# Side-chain changes in a minibinder against FlgN

The target was the flagellar biosynthesis protein FlgN from Actinomycetes.

Target sequence: MVGASVTRLDPNEVTHVSATDLSMHLLRQREVLELMLFKLEELEMLLSTGRTRWVHHATVEVDRVAKALTSATIERDALFFDVAAEWGAPEATALRELIDVAPTDAWREVLGSHHEALSALAAEIAEKKGSVNQHLRTALRVTQETIAGLGEPTGEYAASGSRVADAGSRLLDVRV

Starting minibinder: MTFEELLEKLKEFLKSNPEVKEFFKFITEEDIELIVLLYRYYNLGHDGDIEEFFKNFIYFFSPLKRI

A model of the two together, with the target as the first chain:
Amino acid sequence: MVGASVTRLDPNEVTHVSATDLSMHLLRQREVLELMLFKLEELEMLLSTGRTRWVHHATVEVDRVAKALTSATIERDALFFDVAAEWGAPEATALRELIDVAPTDAWREVLGSHHEALSALAAEIAEKKGSVNQHLRTALRVTQETIAGLGEPTGEYAASGSRVADAGSRLLDVRV
Amino acid sequence: MTFEELLEKLKEFLKSNPEVKEFFKFITEEDIELIVLLYRYYNLGHDGDIEEFFKNFIYFFSPLKRI
């Protein structure tokens, strides 16, 4: 069995390879989220300065990053499932749960670092999403107010100002 | 296309794509509004694939809730 080291992996090498692949995909996920944050900031700046000529292009770029994240997340989830089973936690669904059962302090630290970075990026993206949403609403409101200024004022502008509440009600219908 | 028309299209998309609907349950009302508002600007003078756009953003927002 001289070739055993070439044709057979011991259990520790398999576990290390699977967790290494997961860590690489978590890093990729972090990189794509960082790119998304940047693209959302570009979009925010275009909206805030009234450079509407380029807003559609910026939304195309945001869409491309969203697609890249989908691919990265699918790959990460497959590896997560494998590692969770190998670490004796096949029911784990969150990175925190996997960290809690890590077989070594080294893997706990590596995955913990990823978790911290992903959590920080998610929080930053959540803030940026809110700001972008505000700018998009403002752009639509300015357009509607300009049109209404040319015509007879109506109380329906005030009703349009409550669009979030209306959208929320109709969005609940979509969730059926 | 109006906000309301886009919401109706999103509803039809989810009925036709049950695999995406499973991820939609993680999506907030603010996420849905953002998707629709972004699409309004995305589609200006560009024939975009509305279904791919909806899918990309539903899948994008879903993992953020599980980190």

All structures and binding changes described here were predicted by computer, and none was measured.

## Step 1: Y41F

Predicted affinity rose with Y41F, in the binder's third helix, and this variant became the baseline. Tyrosine had rested against target V55 and L136. Phenylalanine kept both, reached target A139 and made a backbone hydrogen bond to target H56. Removing the hydroxyl may have suited this mostly nonpolar patch, at least in this version of the binder.

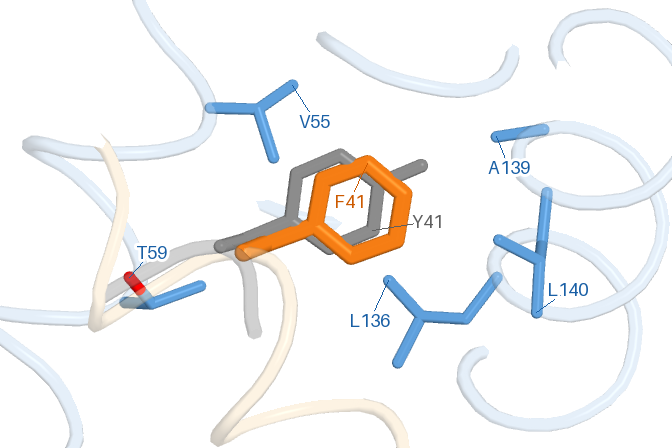
Y41F near target V55, L136 and A139, with the old side chain in gray, the new one in orange and target residues in blue. The close-ups each come from a single predicted structure, whose polar contacts are dashed; the text follows the consensus of the predictions, so the two can differ.

## Step 2: L37Y and Y42R

Combining L37Y and Y42R in helix 3 left predicted binding about the same, so neither was kept. The larger Y37 spread from target L136 to N133, R137 and L140. R42 formed a salt bridge with target D63, but also brought its positive charge close to target K67. Attraction and repulsion may have offset each other, although the pairing hid each change's own effect.

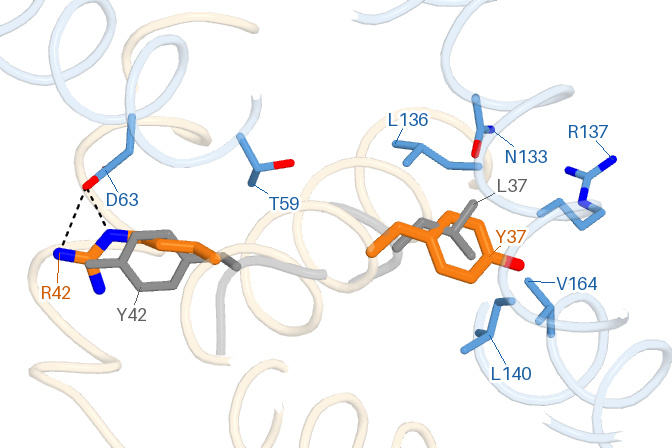
L37Y and Y42R with target T59, D63, N133, L136, R137 and L140.

## Step 3: F24Y and N56E

F24Y in helix 2 and N56E in helix 4 together ranked level with the baseline, which stayed. Binder F24 had touched target L171 and R175, whereas tyrosine found no lasting partner. E56 remained against target K67, left A66 and hydrogen-bonded to T70. The contacts at position 24 were apparently dispensable, or were compensated elsewhere.

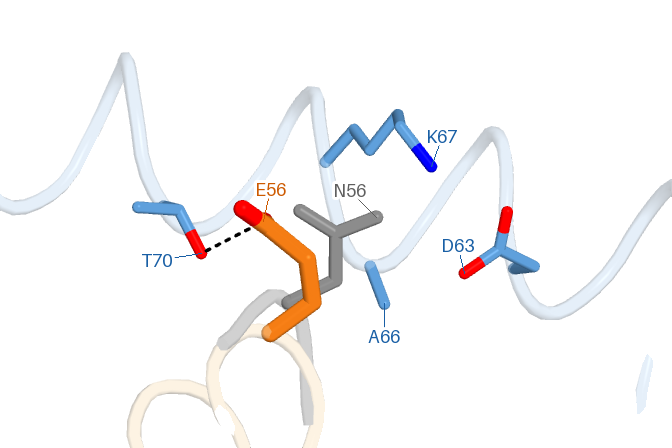
N56E beside target D63, A66, K67 and T70.

## Step 4: R66K

The helix 4 change R66K made no real difference to predicted affinity and was dropped. Arginine had formed a salt bridge with target D77 while sitting near the positive target R76. Lysine only grazed target A94. Giving up an attraction and a repulsion together plausibly came out even.

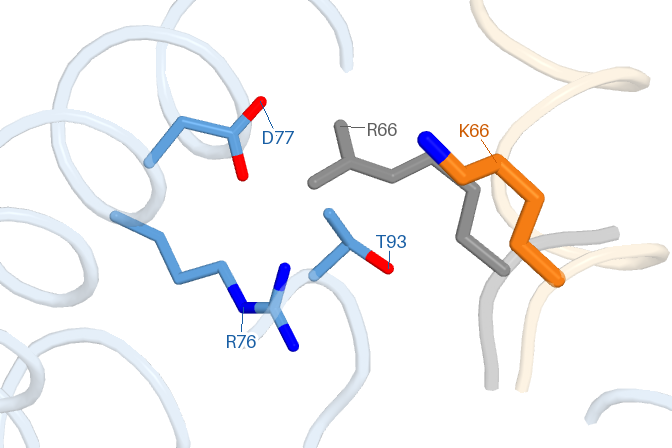
R66K with target R76, D77 and T93.

## Step 5: F53Y

With F53Y in helix 4, predicted affinity fell, and the baseline kept phenylalanine. Its ring had lain against target D63, which tyrosine hardly reached. The backbone hydrogen bond from binder Y42 to target H56 also disappeared. The hydroxyl may have disturbed the local fit more than new contacts with target R170 and V174 could repay.

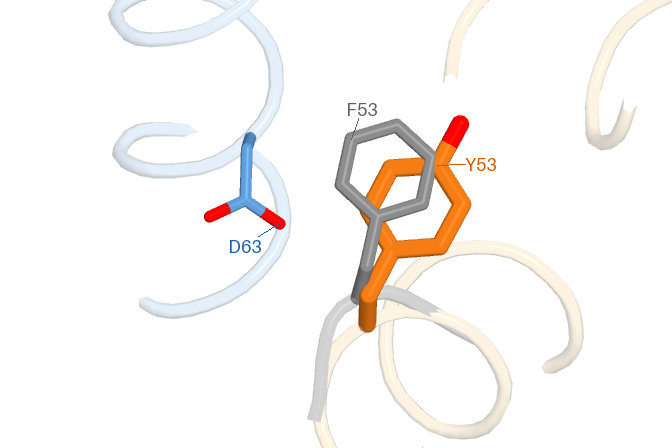
F53Y next to target D63.

## Step 6: N43S

N43S in helix 3 improved predicted binding and joined Y41F in the baseline. Neither asparagine nor serine touched the target consistently. Nearby, binder H46 gained contact with target V60, while binder Y42 lost its backbone hydrogen bond to target H56. The benefit was presumably indirect, and these contacts did not clearly explain it.

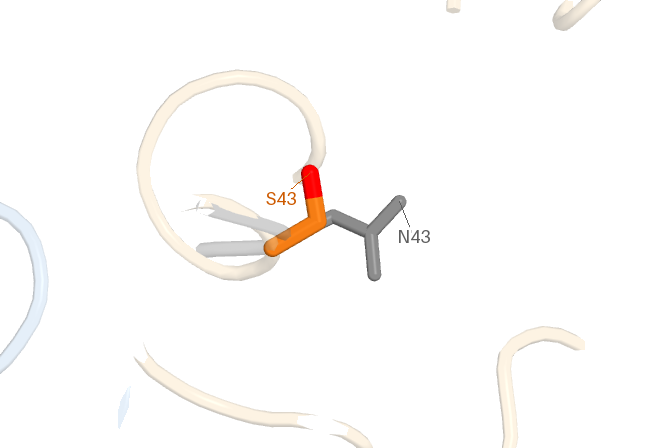
N43S, with no target residue near enough to be drawn.

## Step 7: I27D and F57R

The loop change I27D, made with F57R in helix 4, left the design far less likely to bind, by the model, and both were discarded. In the baseline, the I27 backbone had hydrogen-bonded to target R175, and binder F57 had covered target V62, D63 and A66. The variant could not be placed reliably. Putting a charge where an aromatic ring had packed was a plausible cause, but I27D could also have been responsible.

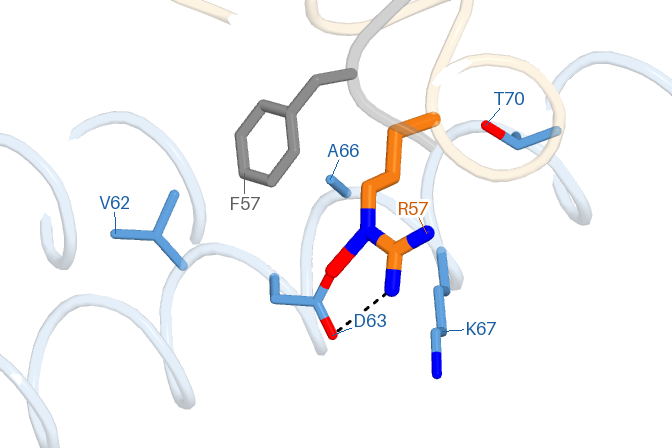
F57R with target V62, D63 and A66.

## Step 8: L14K and L38W

Predicted binding was sharply reduced by L14K in helix 1 plus L38W in helix 3, so the baseline stood. L14 had only brushed target V174, and lysine held no contact. L38 had met target L136, while tryptophan also reached target L40, V62 and V132. Binder Y42 lost its backbone hydrogen bond to target T59. Despite its wider reach, tryptophan may have crowded the site, or lysine may have unsettled the binder's own packing.

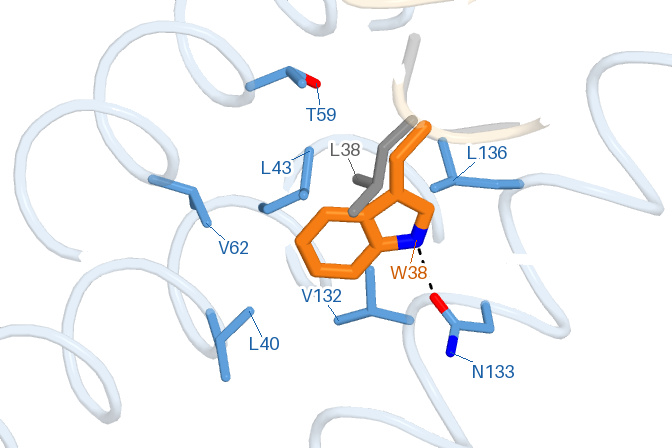
L38W among target L40, T59, V62, V132 and L136.

## Step 9: E30H

On its own, E30H in helix 3 ranked far lower and was not carried forward. Glutamate had made only glancing contact with target G130 and N133, and the model found no dependable binding position for the histidine variant. Such light contacts did not account for so large a drop.

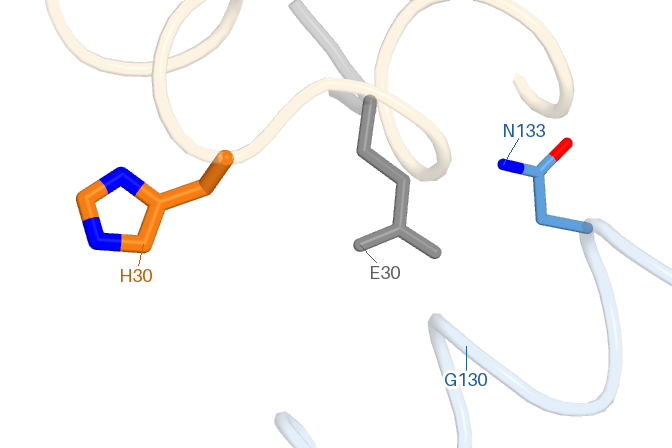
E30H near target G130 and N133, with the variant overlaid on the earlier design's pose.

## Step 10: L38P

L38P sent predicted affinity steeply down, so leucine stayed. It had leaned on target L136, whereas the proline variant gave no trustworthy complex. Proline lacks the backbone NH used in helical hydrogen bonding, so it probably distorted helix 3 as well as removing a hydrophobic contact.

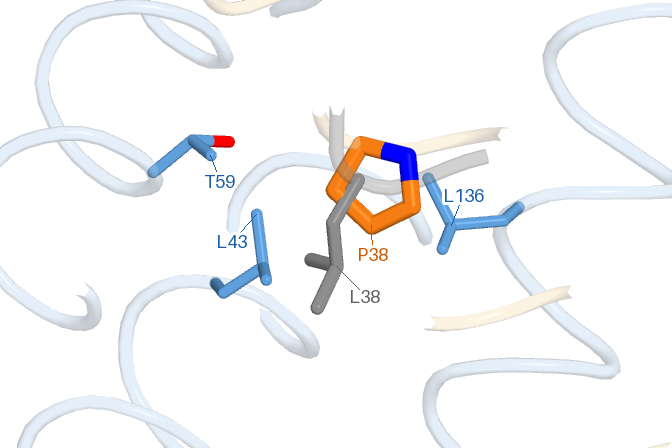
L38P with target L43, T59 and L136.

## Step 11: F41Y

Restoring the original tyrosine with F41Y left predicted binding essentially unchanged, and F41 was retained. Phenylalanine had contacted target V55, L136, A139 and L140, while tyrosine kept only V55 and L136. The advantage seen in step 1 did not reappear with binder S43 present, suggesting a preference that depended on context.

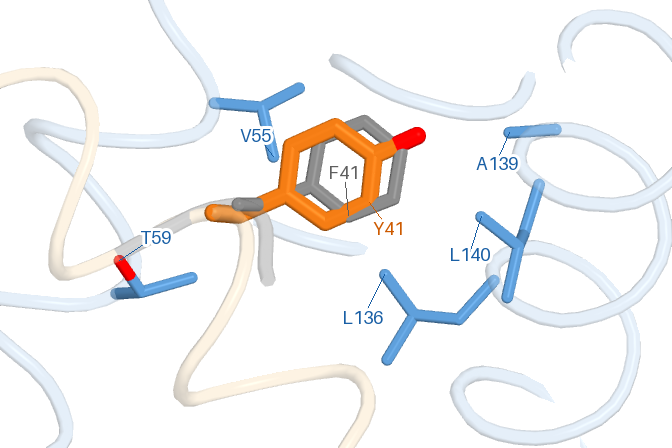
F41Y beside target V55, L136, A139 and L140.

## Step 12: R40I

The variant carrying R40I in helix 3 ranked higher and became the baseline. Arginine had lain against target L140. Isoleucine kept that contact and added target V174, and the binder shifted on the target. A compact hydrophobic side chain likely matched these nonpolar partners better than a long charged one, though the shift may also have contributed.

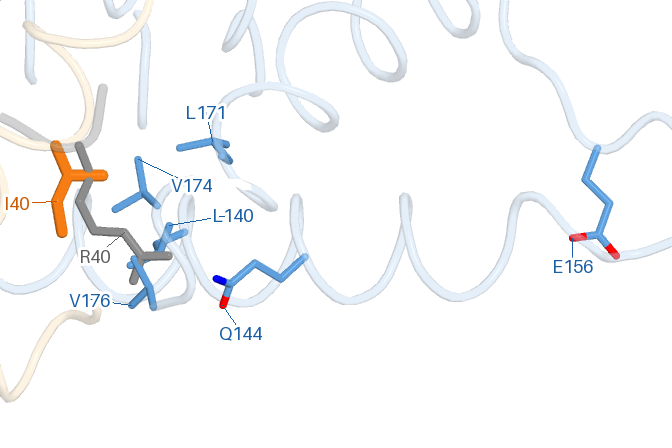
R40I with target L140, L171 and V174.

## Step 13: F24E and P63I

When F24E in helix 2 was paired with P63I in helix 4, predicted affinity rose greatly, and both entered the baseline. Position 24 had no persistent target contact before or after. P63 had scarcely reached target T73, but isoleucine settled against both L69 and T73. Binder F60 gained target A66 and binder I67 gained target A122, while binder L64 left target L33 and binder R66 lost its salt bridge. Better packing and a more regular helix offered a reasonable explanation, but no variant separated P63I from F24E.

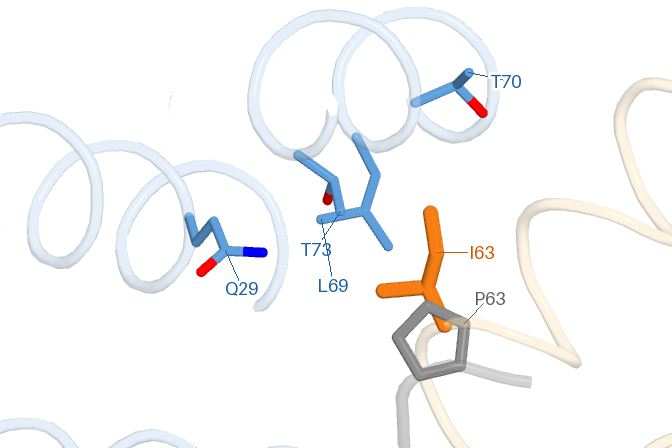
P63I near target Q29, L69, T70 and T73.

## Step 14: F41Y and Y59L

F41Y, this time with Y59L in helix 4, was about as likely to bind as the baseline, by the model, and neither change was adopted. Y41 traded packing against target A139 and L140 for a hydrogen bond to the L140 backbone, perhaps an even exchange. At binder position 59, both side chains merely skimmed target T70.

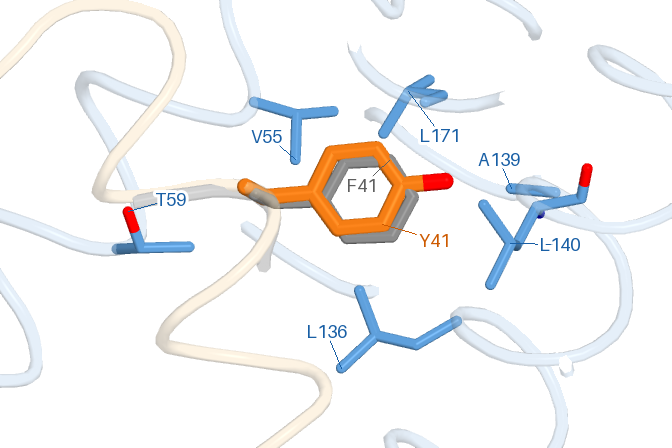
F41Y with target V55, L136, A139, L140 and L171.

## Step 15: H46Y and I50P

The ranking held steady with H46Y in a loop and I50P in helix 4, leaving the baseline in place. H46 had rested on target V60, whereas tyrosine lightly touched target R163 and R170. Backbone hydrogen bonds appeared from binder Y42 to target H56 and from binder G45 to target R170. Position 50 had no stable target contact either way, and proline may have been tolerated because it sat near the start of its helix.

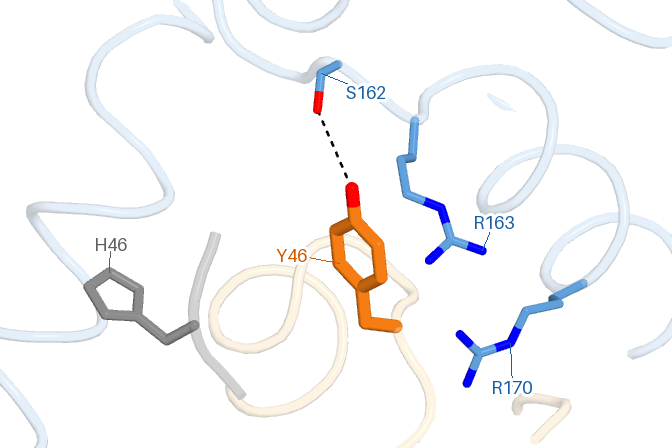
H46Y near target S162, R163 and R170, with the old binder overlaid on the new pose.

## The best design and what FlgN wanted

The best design came from step 13 and carried F24E, R40I, Y41F, N43S and P63I. It ranked far higher than the start, with a confidently predicted interface.

Final sequence: MTFEELLEKLKEFLKSNPEVKEFEKFITEEDIELIVLLYIFYSLGHDGDIEEFFKNFIYFFSILKRI

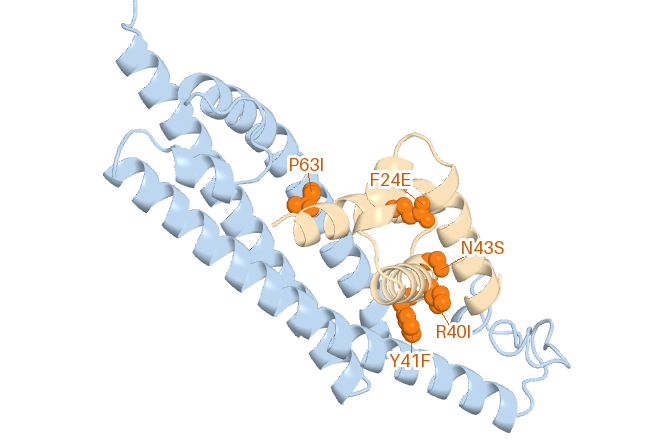
The whole final complex, with the target in pale blue, the binder in pale orange and the side chains that differ from the start as orange spheres.

The predictions favored hydrophobic faces on binder helices 3 and 4. On helix 3, L37, L38, I40 and F41 covered the target patch around V55, L136 and L140. Isoleucine was preferred to arginine at 40, while phenylalanine at 41 matched or beat tyrosine. Alongside, the acidic binder residues D31 and E33 paired with target K129 and R137, and binder Y42 lay against target T59 and V60. Serine was favored over asparagine at 43 without direct contact.

On helix 4, the model favored keeping the rings of F53, F57 and F60 along the target stretch from V62 to L69. Aliphatic binder residues I63, L64 and the terminal I67 extended that face to target T73, L118, A122 and I125. Several of these positions were never varied, so their roles rested on modelled contacts alone.

The predictions argued against proline at binder position 38, tyrosine at 53 and histidine at 30, and against the pairs I27D with F57R and L14K with L38W. Overall, they favored intact helices and well-fitted nonpolar side chains over extra bulk or charge on the packing face.